The target is a bacterial response regulator.

Target sequence: MNKILIVDDEKAIRDVLSDTLSFLGYEVTVASSGHEGFSLFLNDSFGLVFTDMHMPGMDGWSLARRIKDKSPNTPVVLITGSEKETVMKKLKGSFVDTVLFKPACLEDIQKTVQRLLHSRALTRRGTPSVSDSVSSQRYMKAEEQ

Starting minibinder: MKSFEERLREAIAEQAAEDPELAEVAAEKKDRLEEVVRDAGGRPPSEEEELTIAAILLELLQYRVEHRRRKRQQ

Structure prediction before any mutation:
Amino acid sequence: MNKILIVDDEKAIRDVLSDTLSFLGYEVTVASSGHEGFSLFLNDSFGLVFTDMHMPGMDGWSLARRIKDKSPNTPVVLITGSEKETVMKKLKGSFVDTVLFKPACLEDIQKTVQRLLHSRALTRRGTPSVSDSVSSQRYMKAEEQ
Amino acid sequence: MKSFEERLREAIAEQAAEDPELAEVAAEKKDRLEEVVRDAGGRPPSEEEELTIAAILLELLQYRVEHRRRKRQQ
């Protein structure tokens, strides 16, 4: 599946990411808030979710948790301008699969999309499996186990 | 719908006018854009060139957003 949900409250960023990923051949849906993003997530199937960390109301951490409650195998990527050390502490035990730090370059975004959509395809049934757990554990918890 | 080049030129102009700190970043992005355009030699940009322009635009926009957030907090 090549369908991507982008959640970011900054219109200019939302538009460029959407247009760029569409140019690369992905089907992209955008949301301007965590609440809108979760609503769209419930009404369609997505292979990957990108979310900004800081958003009014439902932030990116809360959005990731809610998405994983409904679909544990859907990768969630957090994009943030916050300090790396602070974010990495909270990432431990979180529902976020990976973090991209601003300014996130297009190359890193594209590599992350390719990796996570490929990893999801390996589970075939969309259920947590032993092989999927190993892959998710490596990406989400970064060798700290 | 505006091309990545048109959007980048607009963003450069807007940021150059907004703040001296952003003007320097905008000038650097303009130099990179002009290099891509020069290499295209008057023909439409290739797919790789379009992606290069989009990458420059994304970087510039992220600088603007973070600069505005810092300014509001001061």

Every structure and binding outcome here is predicted from models of the complex, not measured.

## Variant 1: Positions 57, 58 and 66

Quick check on Leu57Met/Leu58Asn/Glu66Arg: predicted gain, loss, or wash?

Result: A large loss. In the parent sequence, the best design so far, binder Leu57 and Leu58 cover target Val16, Leu58 also meets target Leu17, and binder Glu66 forms a salt bridge with target Lys102. The variant cannot be placed reliably. A polar group on a greasy patch and a reversed charge are both plausible causes.

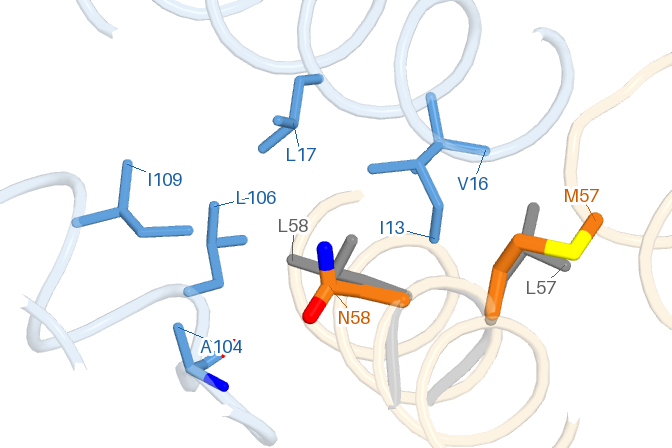
Leu58Asn and Leu57Met overlaid on the parent pose near target Val16 and Leu17, with old side chains gray, new ones orange and target residues blue. Each close-up shows one of several predicted models, with close polar atoms joined by dashes; the discussion ignores those that don't recur across predictions.

## Variant 2: Along helix 3

Is binding predicted to survive Glu47Tyr/Ala54Thr/Leu57Ile/Arg69His intact?

Result: No, it weakens sharply. In the parent, binder Glu47 touches target Phe23, binder Ala54 and Leu57 lie by target Val16, and binder Arg69 pairs with target Asp52. Mostly neutral histidine would struggle to keep that salt bridge, but without a dependable complex the cause stays open.

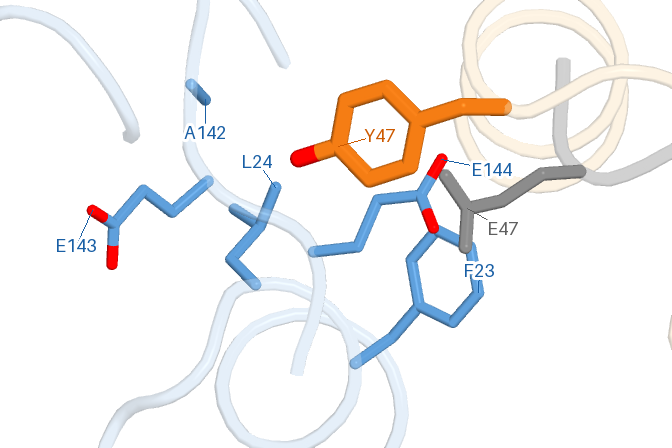
Glu47Tyr near target Phe23 and Leu24.

## Variant 3: Position 7

What is the expected effect of Arg7Phe on binding?

Result: Expected to diminish it greatly. Arg7, on binder helix 1, forms a salt bridge with target Asp19. The variant's placement is uncertain, but a bulky nonpolar ring probably makes a poor neighbor for that acid.

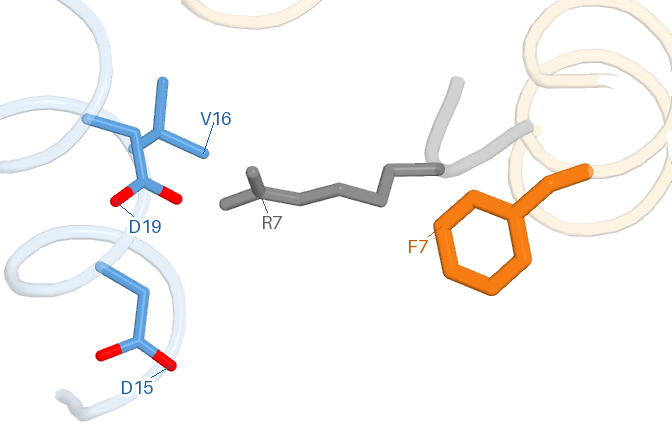
Arg7Phe overlaid on the parent pose near target Asp15, Val16 and Asp19.

## Variant 4: Positions 4, 61 and 69

Does Phe4Ile/Leu61Lys/Arg69Thr improve predicted binding?

Result: No, it makes it far worse. In the parent, binder Phe4 rests on target Asp19 and Thr20, and binder Leu61 on target Ala12 and Val16. No trustworthy complex emerges. Putting a charge on that nonpolar patch could hurt, as could giving up the salt bridge to target Asp52.

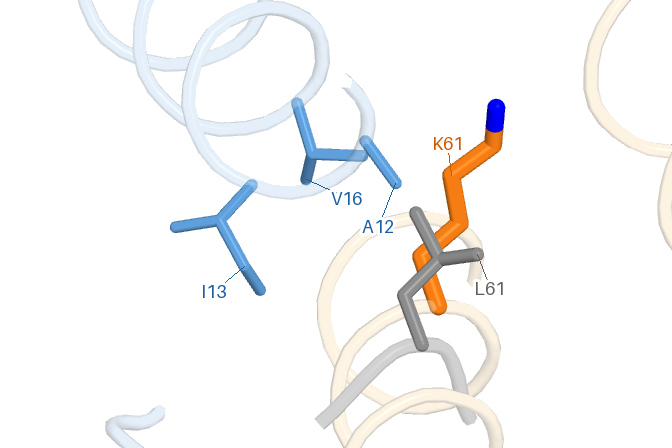
Leu61Lys near target Ala12, Ile13 and Val16.

## Variant 5: Across helices 1 and 3

Is modeled binding worse or better with Phe4His/Ala55Glu/Leu61Gln/Val65Ile?

Result: Much worse. Binder His4 hydrogen-bonds to target Thr20 but leaves Asp19, while binder Ile65 keeps valine's contacts with target Glu10 and Ile13. Binder Gln61 loses target Val16, and binder Glu55 sets a charge against target Leu106. These last two changes look likeliest to hurt, though neither is tested alone.

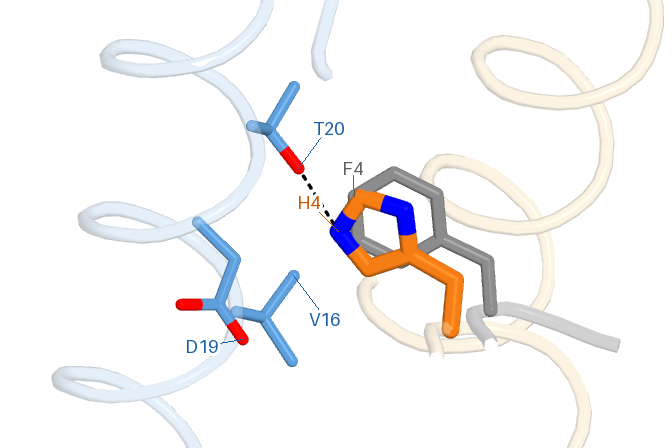
Phe4His near target Asp19 and Thr20.

## Variant 6: Position 51

Quick check on Leu51Trp: predicted gain, loss, or wash?

Result: A gain. Binder Leu51 touches target Phe23, Leu24 and Leu106, and tryptophan keeps both leucines while trading Phe23 for Thr20. Its broad ring may cover this hydrophobic patch more fully. Elsewhere, binder Leu58 reaches target Leu106, binder Arg69 meets target His54, and binder Leu61 shifts from target Val16 to Ile13. Trp51 joins the parent sequence.

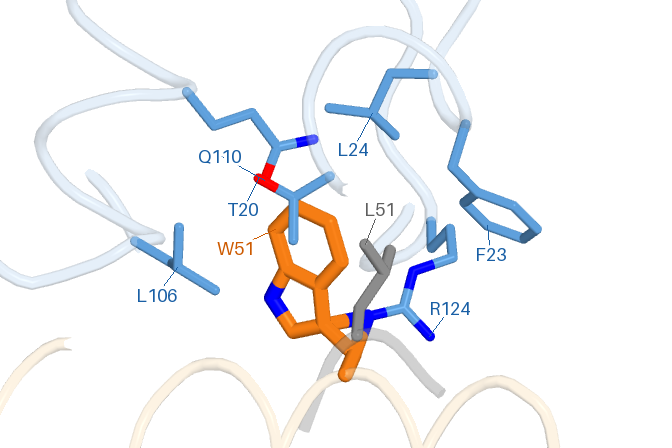
Leu51Trp near target Thr20, Phe23, Leu24 and Leu106.

## Variant 7: Serine at 55

Is binding predicted to survive Ala55Ser intact?

Result: Yes, it stays about the same. Alanine and serine both sit against target Leu106, suggesting there is room for a small hydroxyl. The parent sequence keeps Ala55.

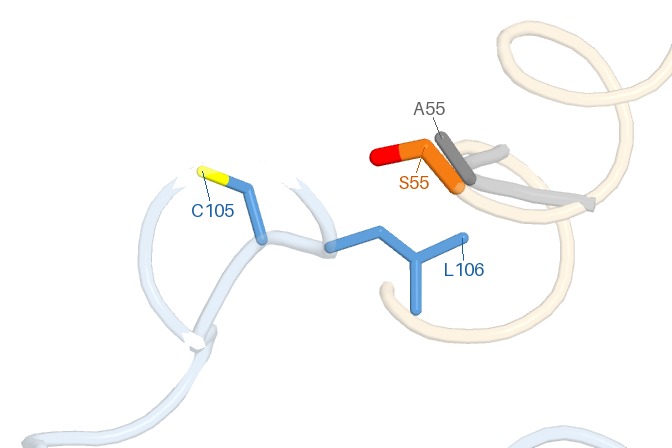
Ala55Ser beside target Cys105 and Leu106.

## Variant 8: Positions 7, 51, 56 and 61

What is the expected effect of Arg7Gln/Trp51Phe/Ile56Leu/Leu61Thr?

Result: Expected to enhance binding. Binder Phe51 keeps target Leu24 and Leu106, leaves Thr20, and picks up Phe23 and Glu107. Binder Thr61 keeps target Ala12 and swaps Ile13 for Val16, while position 56 makes no lasting contact either way. Binder Phe4 and Glu50 gain contact with target Phe23 as binder Glu47 slips away from it.

Binder Gln7 only grazes target Asp19, so the salt bridge appears dispensable here. No single substitution can take the credit, and all four enter the parent sequence.

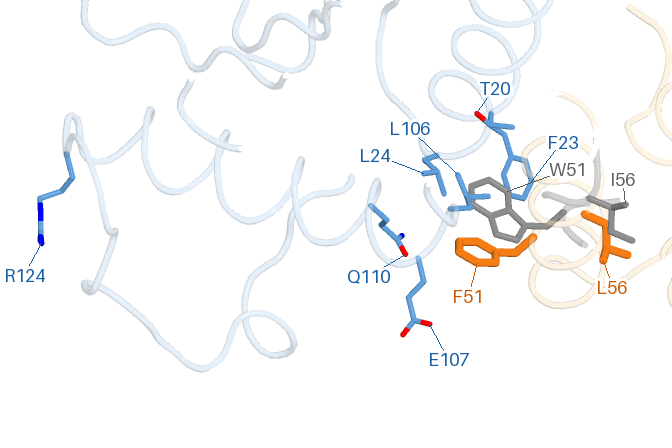
Trp51Phe and Ile56Leu, with target Phe23, Leu24, Leu106 and Glu107.

## Variant 9: Positions 50, 57, 66 and 69

Does Glu50Trp/Leu57Asn/Glu66Arg/Arg69Lys improve predicted binding?

Result: No, it makes it far worse. Binder Trp50 still meets target Phe23, but binder Asn57 hardly reaches target Val16. Binder position 66 loses its salt bridge to target Lys102, and position 69 loses those to target Asp9 and Asp52. Lysine keeps the positive charge, so arginine's reach and forked tip may matter, although the other substitutions cloud that reading.

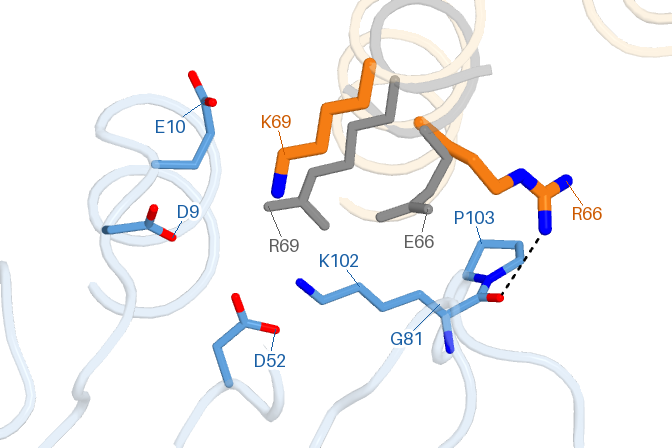
Arg69Lys and Glu66Arg near target Asp9, Asp52 and Lys102.

## Variant 10: Position 39

Is modeled binding worse or better with Asp39Arg?

Result: Worse. This site on binder helix 2 has no stable target contact with either side chain, and binder Arg69 even gains a salt bridge to target Asp8. The contacts do not explain the decline.

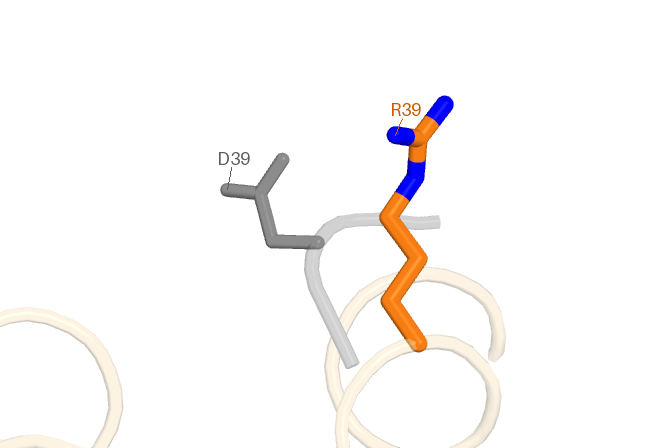
Asp39Arg, with the parent overlaid on the new pose and no target residue close enough to show.

## Variant 11: Positions 51, 62, 65 and 66

Quick check on Phe51Asn/Gln62Met/Val65Phe/Glu66Ile: predicted gain, loss, or wash?

Result: A large loss. The binder gives up its ring at 51, the Gln62 amide that hydrogen-bonds to the backbone of target Ala104, and the charge that pairs with target Lys102. It also adds bulk where its Val65 meets target Glu10 and Ile13. With no reliable placement, any of these could be responsible.

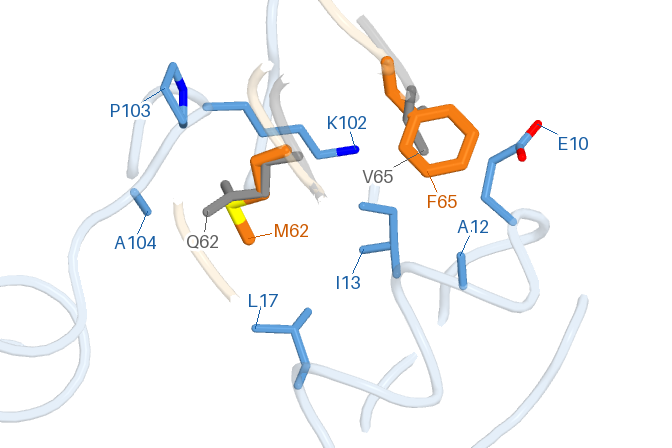
Gln62Met and Val65Phe near target Glu10, Ile13, Pro103 and Ala104.

## Variant 12: Methionine at 55

Is binding predicted to survive Ala55Met intact?

Result: No, it weakens. Methionine touches target Leu106 just as alanine does, and binder Arg72 gains a salt bridge to target Glu10. The contacts offer no clear cause, though the site may prefer a small side chain.

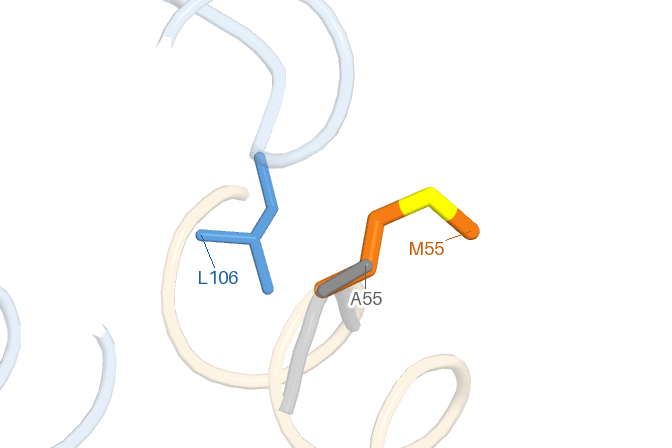
Ala55Met beside target Leu106.

## Variant 13: Positions 39, 47 and 55

What is the expected effect of Asp39Arg/Glu47Arg/Ala55Ser?

Result: Expected to enhance binding. Where binder Glu47 only brushes target Phe23, arginine lies against it and hydrogen-bonds to its backbone. Binder Ser55 adds a hydrogen bond to the backbone of target Leu106, while binder Arg39 still has no steady partner. Binder Phe51 also reaches target Gln110, and binder Glu59 meets target Cys105.

Alone, Asp39Arg hurts and Ala55Ser is neutral in an earlier parent. That points to Glu47Arg or to the combination, without separating the two. All three join the parent sequence.

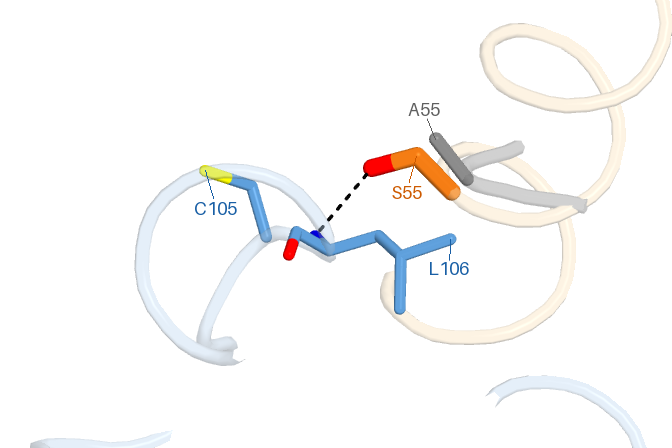
Ala55Ser beside target Cys105 and Leu106.

## Variant 14: Aspartate at 62

Does Gln62Asp improve predicted binding?

Result: No, it makes it far worse. Aspartate keeps the contact with target Pro103 and the hydrogen bond to the backbone of target Ala104, but trades target Ile13 for Lys102. A charge may be costly to shield from water in this partly nonpolar spot.

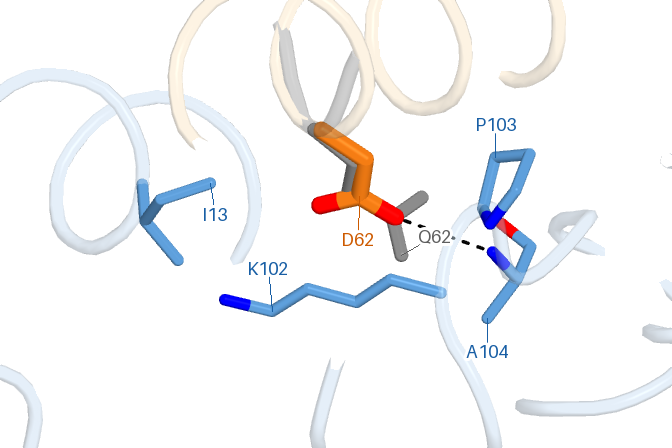
Gln62Asp near target Ile13, Lys102, Pro103 and Ala104, with the parent overlaid on the new pose.

## Variant 15: Positions 51 and 57 to 59

Is modeled binding worse or better with Phe51Leu/Leu57Glu/Leu58Pro/Glu59Val?

Result: Much worse. The complex is too uncertain to read, but proline probably disrupts binder helix 3 where Leu58 meets target Val16, Leu17 and Leu106. The variant also puts a charge beside target Val16, removes the ring facing target Phe23 and Leu24, and changes the partner of target Cys105.

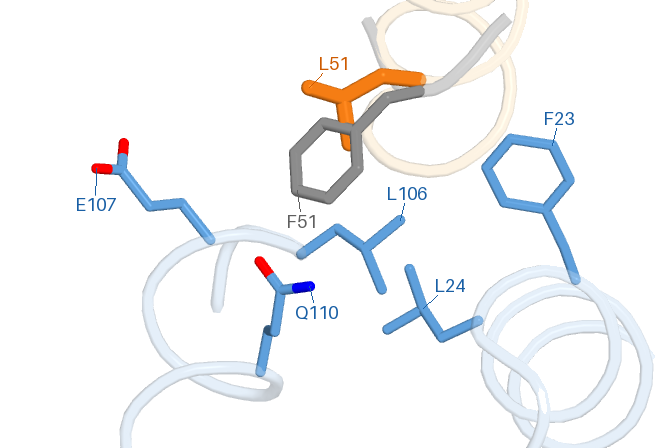
Phe51Leu overlaid on the parent pose near target Phe23, Leu24 and Leu106.

## Variant 16: Glutamate at 62

Quick check on Gln62Glu: predicted gain, loss, or wash?

Result: A large loss. Like aspartate, glutamate keeps the hydrogen bond to target Ala104 but leaves target Ile13 for Lys102. Since it matches glutamine in length, the negative charge is the likelier problem in both variants.

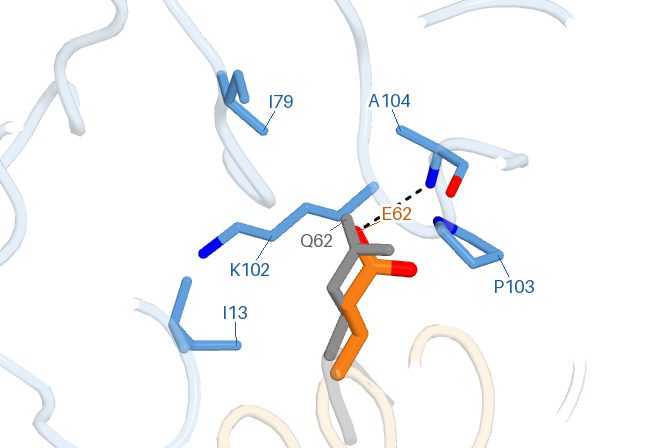
Gln62Glu near target Ile13, Lys102, Pro103 and Ala104.

## What this target wants

The best design is variant 13, predicted to bind far better than the start. It carries Arg7Gln/Asp39Arg/Glu47Arg/Leu51Phe/Ala55Ser/Ile56Leu/Leu61Thr.

Final sequence: MKSFEEQLREAIAEQAAEDPELAEVAAEKKDRLEEVVRRAGGRPPSREEEFTIASLLLELTQYRVEHRRRKRQQ

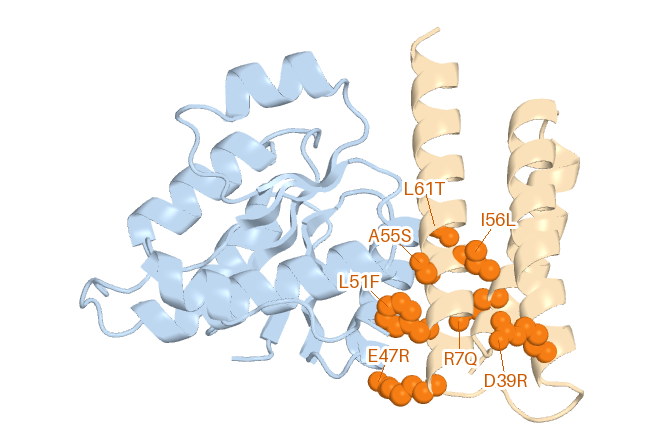
The final complex, with the target pale blue, the binder pale orange and side chains that differ from the start as orange spheres.

The predictions favor an interface carried by binder helix 3, supported by Phe4 on helix 1. Its hydrophobic core pairs an aromatic ring at binder position 51 with target Leu24 and Leu106, and leucines at 57 and 58 with the patch around target Val16. Binder Thr61 and Val65 extend that cover to target Ala12 and Ile13.

Around this core, the models favor hydrogen bonds from binder Arg47, a small Ser55 and a neutral Gln62 to the target backbone at Phe23, Leu106 and Ala104, respectively. They also favor matched charges, with binder Glu66 facing target Lys102 and binder Arg69 facing target Asp9 and Asp52.

The clearest things to avoid in the binder are an acid at 62, phenylalanine at 7 and, less severely, methionine at 55. Polar residues or proline at 57 and 58, and replacements at 66 and 69, also look unfavorable, though that evidence comes only from combined substitutions.